# Fitting a minibinder to restriction endonuclease subunit R

The starting design is a helical, 94-residue minibinder set against restriction endonuclease subunit R from Bacteroidota, possibly a single domain of it.

Target sequence: MLQPLNLPPYPFKITDENGQLFLFDEIRKKEVVLTPEEWVRQHFVQYLIREKNYPRSLIRLEGGLRLHGRARRSDIVVFNNLGEKVLLVECKAPSVKINQSVFDQIARYNMVHRIALLAVTNGLQHYYCRIDHHNESFDFIEALPDYQ

Starting design: DEERAKALAKGDISELEKFFTPENLADDKAFSLLFAAIAKMEDEKKFDELVKAFDEKMGNVLEPEEAKGAKLMMKIIYAMFAAGKQEKLRKKQQ

Predicted structure:
């Protein structure tokens, strides 16, 4: 079992196949290799669903985000019922310190897609930013708002 | 490239302004170096000058909404990481 996080514990289906751990991903409906980063991502998905009432059907994981020949790490993207992207979450392993470099990919993505809620987490520290693109303003918030 | 990395590491506003081109904003390494330099800026007046320089050099080159997005991300990085701001944010969230 990977380390405890600063998120509620959630039940997961974990299997061991020849010394490699797998976790059943309820969003993608498949088993994924259980890495420290995936541990954080799967917890944050459950946090969104169970604590913040985000509908499962509006959550997308790892959309194959490639930037000019570079493989992208998996992100969580949440949509609203109008098909607009409303939340972007960048997940890192707990051992990764949250500094400016963690924001580089989310920042570049958001220059184009202009999503109003950004989250960066390593499972131990969480940073949230709400952006008003029209007024060119932002604020750091302590928790994500519930799904509307 | 190595010359751009050296210029950005010095934190000189005139060198940072030369960074504002479509080619550099599209380059992952150059983009990351720019934001690393912004995260280390200690003088808010110099940061404000950098933002103005961005508007002047890129305002007619980028689509208006893309330019607004870039400025906003620069301001977010500065507010979050520059010169003790991350510590101030953490204390406020106590």
């Amino acid at each position: 079992m990977l380390q405890p996080l600063n998120l509620p514990p959630y039940p997961f289906k974990i299997t061991d196949e020849n010394g490699q751990l797998f976790l059943f991903d309820e969003i993608r409906k498949k088993e994924v290799v259980l890495t420290p980063e995936e541990w954080v991502r799967q917890h944050f998905v459950q946090y969104l669903i169970r604590e913040k009432n985000y509908p499962r059907s509006l959550i997308r994981l790892e959309g194959g985000l490639r930037l000019h020949g570079r493989a992208r790490r998996s992100d969580i993207v949440v949509f609203n019922n109008l098909g607009e992207k409303v939340l972007l979450v960048e997940c890192k392993a707990p051992s990764v310190k949250i500094n400016q470099s963690v924001f580089d990919q989310i920042a570049r993505y958001n220059m184009v897609h202009r999503i109003a809620l950004l989250a960066v987490t390593n499972g131990l520290q969480h940073y949230y930013c709400r952006i008003d693109h029209h007024n060119e303003s932002f604020d750091f918030i302590e928790a994500l708002p519930d799904y509307q | 490239d190595e010359e751009r990395a050296k210029a950005l590491a010095k934190g000189d506003i005139s060198e940072l302004e030369k960074f504002f081109t479509p080619e550099n904003l599209a380059d992952d390494k150059a983009f990351s170096l720019l934001f690393a330099a912004i995260a280390k800026m200690e003088d808010e007046k110099k940061f404000d000058e950098l933002v103005k320089a961005f508007d002047e050099k890129m305002g007619n080159v980028l689509e208006p909404e893309e330019a607004k997005g870039a400025k906003l991300m620069m301001k977010i990085i500065y507010a979050m990481f520059a010169a003790g701001k991350q510590e101030k944010l953490r204390k406020k969230q106590q």

Binder helix 6 lays nonpolar side chains across target F103, A107, I131, F138 and F140. Helix 4 meets target D104 and R108, while helix 7 reaches target Y127. All structures and binding effects here are predicted by computation, not measured in a laboratory.

Each variant is made from the current lead, initially the starting design, and compared with it.

## 1. L89M

Binder L89 rests against target F140. What happens with a more flexible methionine?

Prediction: The ranking hardly moves, so L89 stays. M89 finds no lasting partner, and binder Q86 loses its hydrogen bond to target I98, suggesting that neither contact is essential.

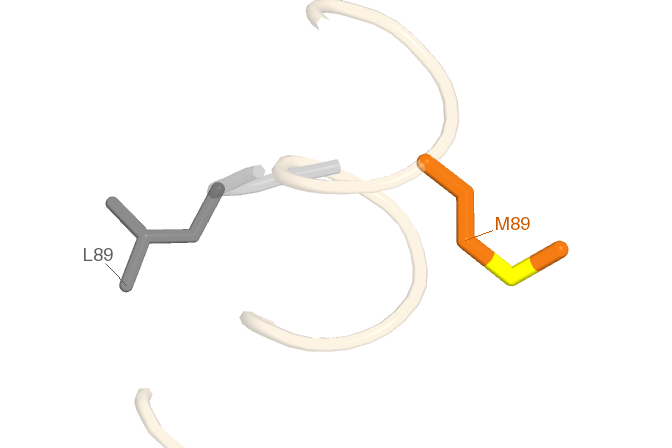
L89M is overlaid with the old side chain gray and the new orange; target residues, otherwise blue, are too distant to draw. In every panel, a dashed line is a polar contact in that particular model; the discussion ignores those that don't recur across predictions.

## 2. S32K+K68I+K75P+M80L

Binder S32 hydrogen-bonds to target D104, while K68, K75 and M80 touch target E136, F138 and F103/F140, respectively. How does replacing all four play out?

Prediction: The variant ranks far lower and cannot be placed reliably. Proline may disrupt helix 6, though its effect is not isolated.

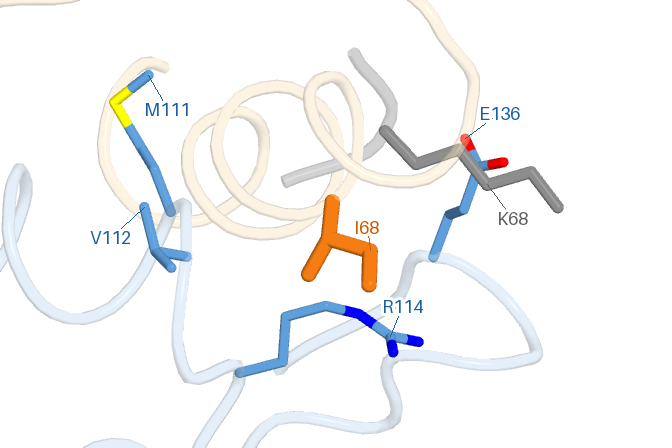
K68I, overlaid on the earlier pose, appears with target M111, V112, R114 and E136.

## 3. S32N+L72F

What if S32, bonded to target D104, and L72, against target E136, both grow larger?

Prediction: The modelled interface deteriorates sharply, leaving the binder's position uncertain. The rigid phenylalanine ring might crowd the target's strand.

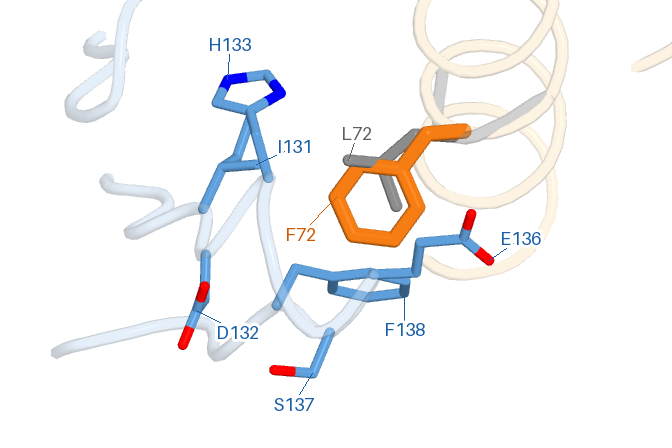
L72F is shown with target I131, H133, E136 and F138.

## 4. E65W+K68N+L72H+Q93K

Binder E65 forms a salt bridge with target R114, K68 and L72 touch target E136, and Q93 hydrogen-bonds to target I141's backbone. What follows from changing them together?

Prediction: This variant ranks much lower, with no dependable placement. Removing a charge pair and making position 72 polar could both contribute.

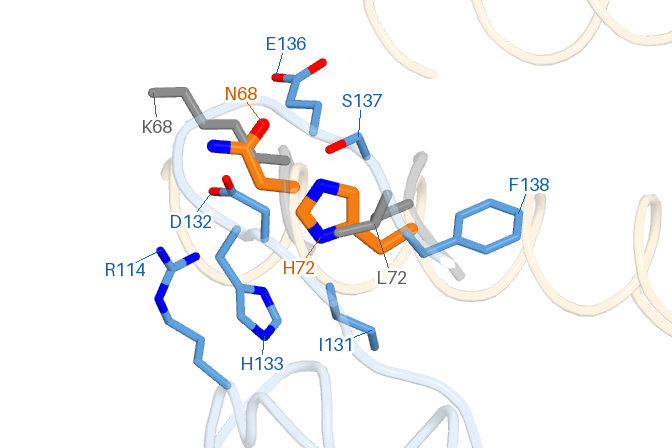
L72H+K68N appears with target R114, H133 and E136.

## 5. Q93E

Binder Q93 hydrogen-bonds to target I141's backbone. Does swapping its amide for an acid matter?

Prediction: The rank is essentially unchanged, and Q93 remains. E93 has no steady partner, and binder Q86 and L89 lose contact with target I98 and F140. Helix 7 seems to contribute little as it stands.

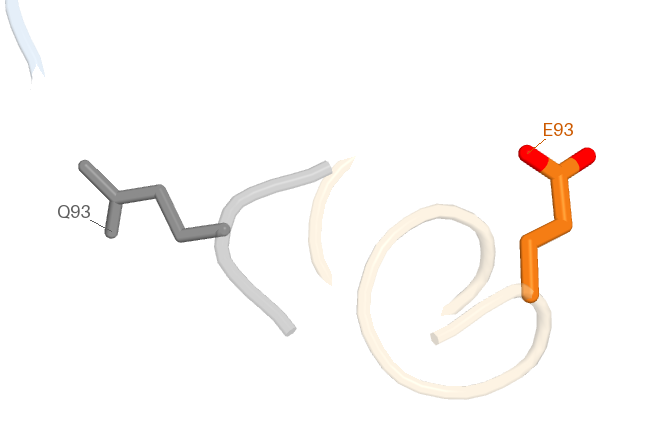
Q93E is shown with the old binder overlaid on the new pose.

## 6. F31Y+L72M+M73R+I77L

Binder F31, M73 and I77 line the target helix spanning Q100 to M111, and L72 meets target E136. How does this more polar set fare?

Prediction: It ranks lower, and its pose is unresolved. Arginine at 73 may bring charge into a nonpolar patch.

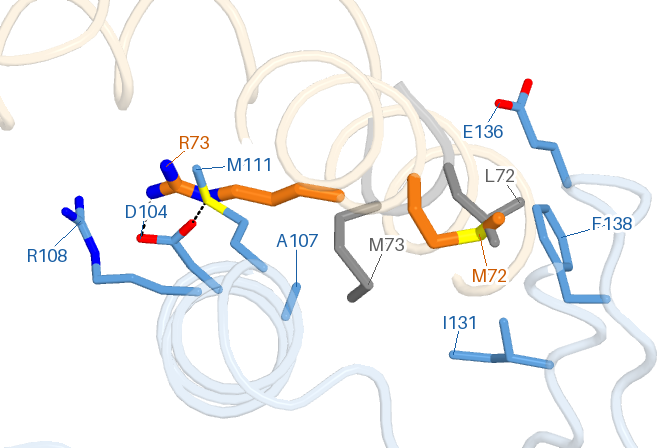
L72M+M73R is drawn with target A107, M111, I131 and E136.

## 7. F31K+K68Y+K75W+A79I

Binder F31 touches target A107 and R108, K68 meets target E136, and K75 and A79 adjoin target F138. What does redistributing charge and bulk do?

Prediction: The modelled interface deteriorates, with no trustworthy arrangement. One possible cause is repulsion between binder K31 and target R108.

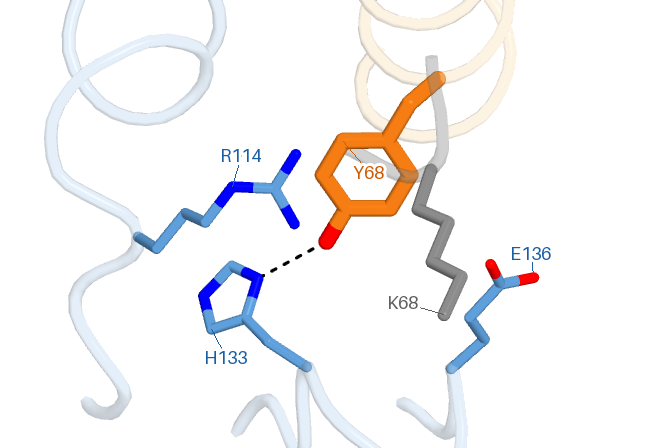
K68Y appears with target R114, H133 and E136.

## 8. A70E+L72K

Binder A70 touches target M111, and L72 touches target E136. What if both become charged?

Prediction: The variant ranks far lower and lacks a convincing pose. Burying glutamate beside methionine may cost more than any new charge pair returns.

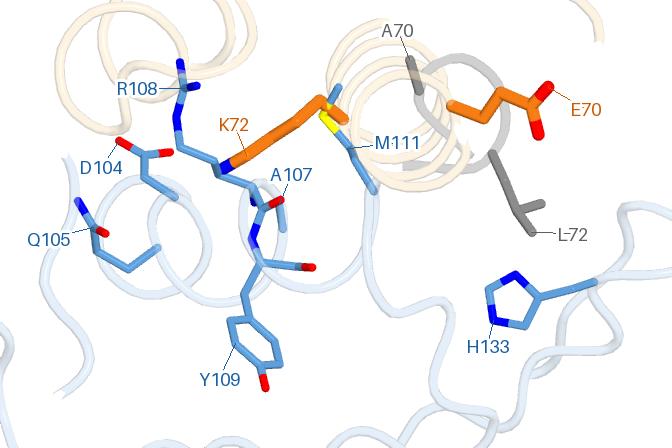
A70E+L72K, overlaid on the earlier pose, appears with target A107, R108, M111 and H133.

## 9. S32R+M80F

Binder S32 bonds to target D104, and M80 lies against target F103 and F140. How do larger side chains fare here?

Prediction: The variant ranks far higher and becomes the current lead. R32 leans against target D104, F80 adds target Y127, and binder K92 gains a salt bridge with target E142. Charge attraction and aromatic packing are both plausible reasons, but neither substitution is tested alone.

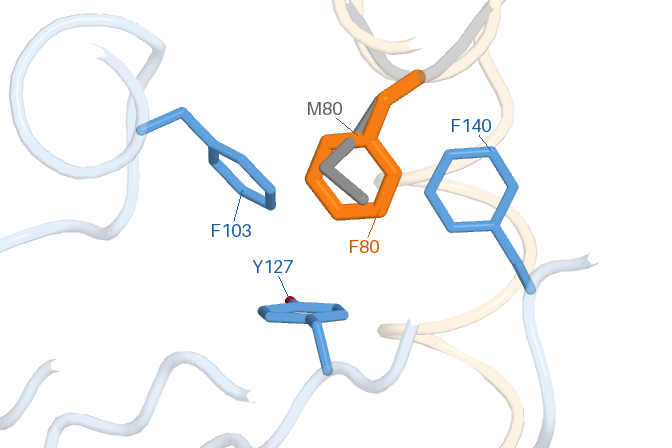
M80F is shown with target F103, Y127 and F140.

## 10. Q86F

Binder Q86 hydrogen-bonds to target I98's backbone and touches target Y127. What comes of trading its amide for a ring?

Prediction: The modelled interface improves, and Q86F joins the current lead. F86 nestles against the same two residues, suggesting that nonpolar packing is worth more here than the hydrogen bond.

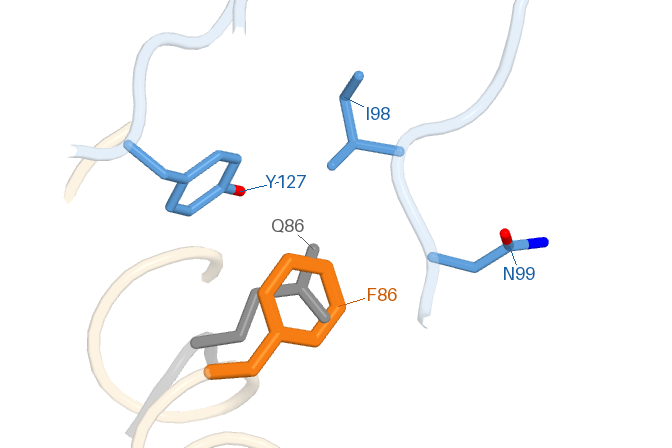
Q86F appears with target I98, N99 and Y127.

## 11. K71L+F81V+K92N+Q93N

Binder K71 and K92 form salt bridges with target E136 and E142. F81 covers target N99, Q100 and F103, and Q93 meets target Q125 and H126. What if all four shorten?

Prediction: The result ranks much lower. Both salt bridges vanish, V81 reaches only target Q100, and N93 keeps just its backbone bond to target H126. Lost charge pairing and packing probably share responsibility.

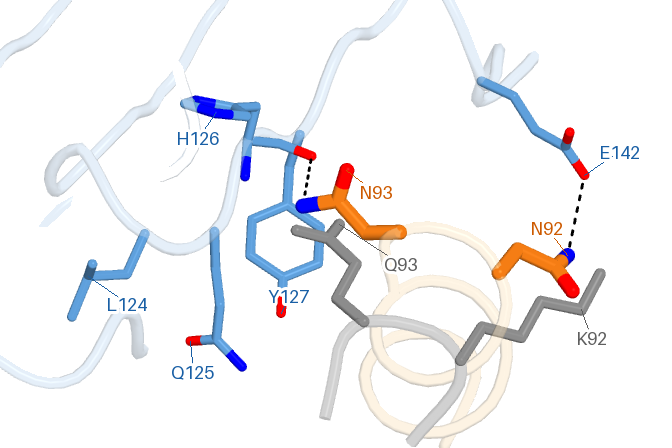
K92N+Q93N is drawn with target Q125, H126, Y127 and E142.

## 12. E66Y+F80M

Binder E66 only grazes target M111, V112 and R114, while F80 touches target F103, Y127 and F140. What does adding one ring and removing another do?

Prediction: The ranking holds about level, leaving the current lead unchanged. Y66 settles against target M111 and V112, while M80 gives up target Y127. The effects may cancel, or both may be small.

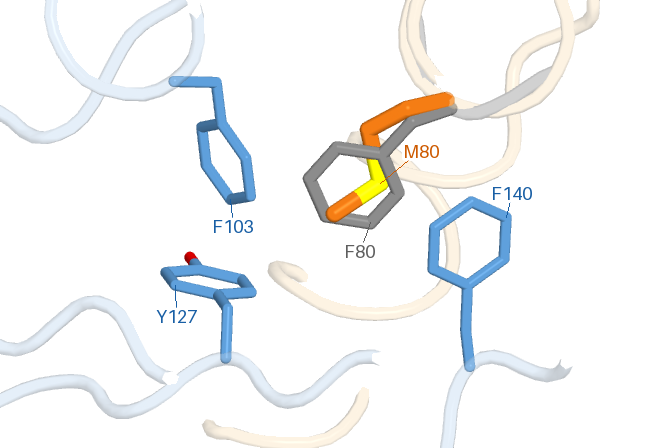
F80M is shown with target F103, Y127 and F140.

## 13. L72Y+K85N

Binder L72 now sits among target I131, H133, E136 and F138, and K85 touches target F140. How do tyrosine and asparagine compare?

Prediction: The modelled interface deteriorates greatly. Y72 loses target F138, while N85 still reaches target F140. The ring may fit poorly, though these modest contact changes do not fully explain the drop.

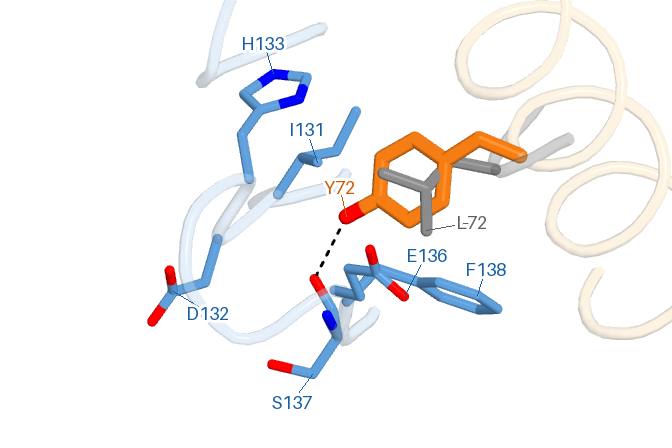
L72Y appears with target I131, H133, E136 and F138.

## 14. F31M+E66Y+G69N+F80M

Binder F31 touches target D104, A107, R108 and M111, while G69 just brushes target M111 and R114. What happens when substitutions there accompany the pair from variant 12?

Prediction: The variant ranks higher, and all four substitutions enter the current lead. N69 hydrogen-bonds to target H133 and the backbone of N110 and M111, while M31 keeps target R108 and M111. Since variant 12 is neutral, the gain likely involves F31M or G69N, with the new hydrogen bonds an appealing explanation.

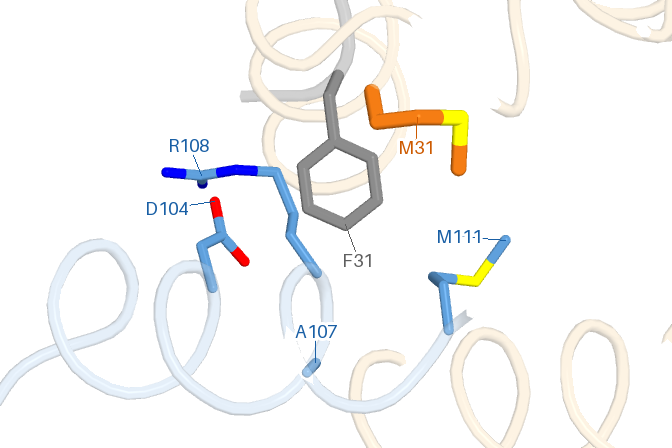
F31M is drawn with target D104, A107, R108 and M111.

## 15. F81Y+L89A

Binder F81 covers target N99, Q100 and F103, and L89 touches target Y127 and F140. What follows from adding a hydroxyl to one and trimming the other?

Prediction: This pair ranks far lower. Y81 adds hydrogen bonds to the backbone of target N99 and Q100, but A89 loses target F140. The bonds may not repay the lost packing and the cost of stripping water from the hydroxyl.

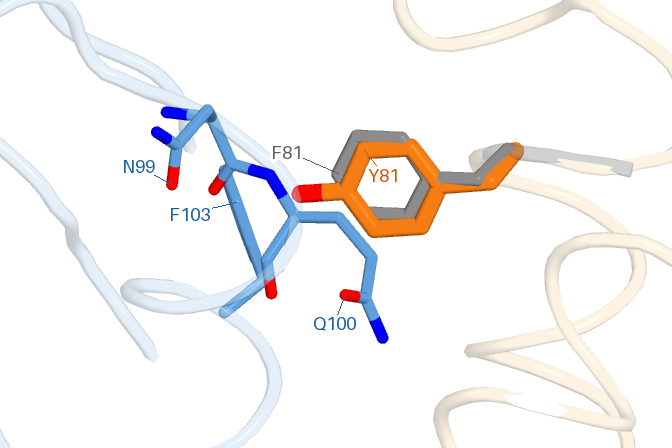
F81Y is shown with target N99, Q100 and F103.

## 16. A70K+F81L

Binder A70 adjoins target M111, and F81 spans target N99, Q100 and F103. What if the first grows and the second shrinks?

Prediction: The modelled interface deteriorates severely, and no reliable pose emerges. Lysine may be too large or polar at 70, and leucine may cover too little at 81.

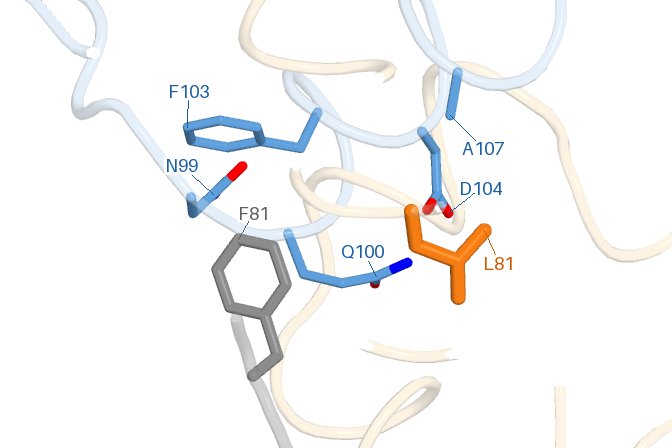
F81L, overlaid on the earlier pose, appears with target N99, Q100 and F103.

## 17. A36N+M73K+I76L+M80I

Binder A36 skims target Q100 and D104, and M73 meets target A107, N110 and M111. Binder I76 and M80 share target F140. How does reshaping this surface turn out?

Prediction: It ranks much lower, with its placement in doubt. Charge at 73 is again a suspect, although altered branching at 76 and 80 could also disturb packing.

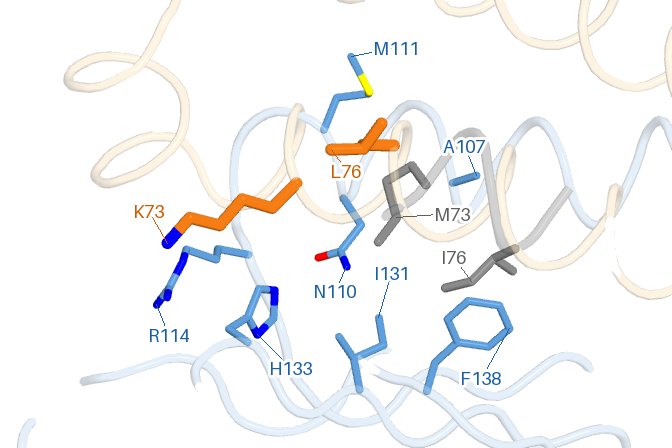
M73K+I76L, overlaid on the earlier pose, appears with target A107, M111, I131 and F138.

## What this target wants from a binder

The best design is variant 14, which ranks far higher than the start. It carries F31M+S32R+E66Y+G69N+Q86F, with position 80 back to methionine.

Final design: DEERAKALAKGDISELEKFFTPENLADDKAMRLLFAAIAKMEDEKKFDELVKAFDEKMGNVLEPEYAKNAKLMMKIIYAMFAAGKFEKLRKKQQ

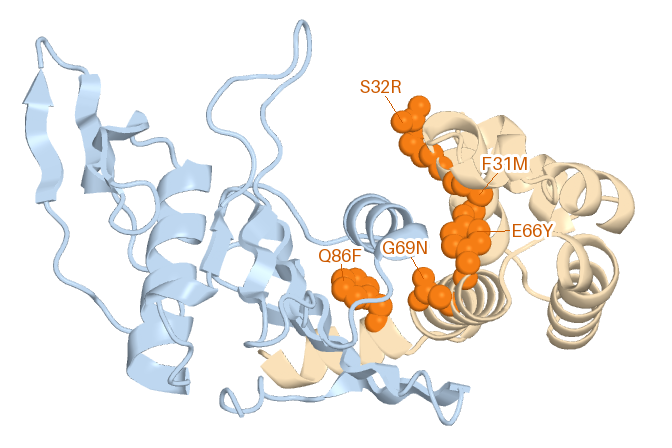
The final complex shows the target in pale blue, the binder in pale orange and side chains differing from the start as orange spheres.

The predictions favor a nonpolar core on binder helix 6: small A70 against target M111, aliphatic L72, M73, I76 and I77 across the target's helix and strands, methionine or phenylalanine at 80, and F81 against target F103. Phenylalanine at 86, beside target I98 and Y127, is the only gain traced to a single substitution.

Around that core, the favored binder has hydrogen-bonding N69, with M31, F35 and Y66 against target M111, and L89 against target F140. Binder D28, E65 and K92 pair with the opposite charges of target R108, R114 and E142. Binder R32 arrives with a large gain but ends up near the like charge of target R108, so its role is uncertain.

The predictions disfavor charge at binder positions 70 and 73, rings at 72, proline within helix 6 and replacement of F81. Each warning rests on combined substitutions, so none proves a single residue responsible.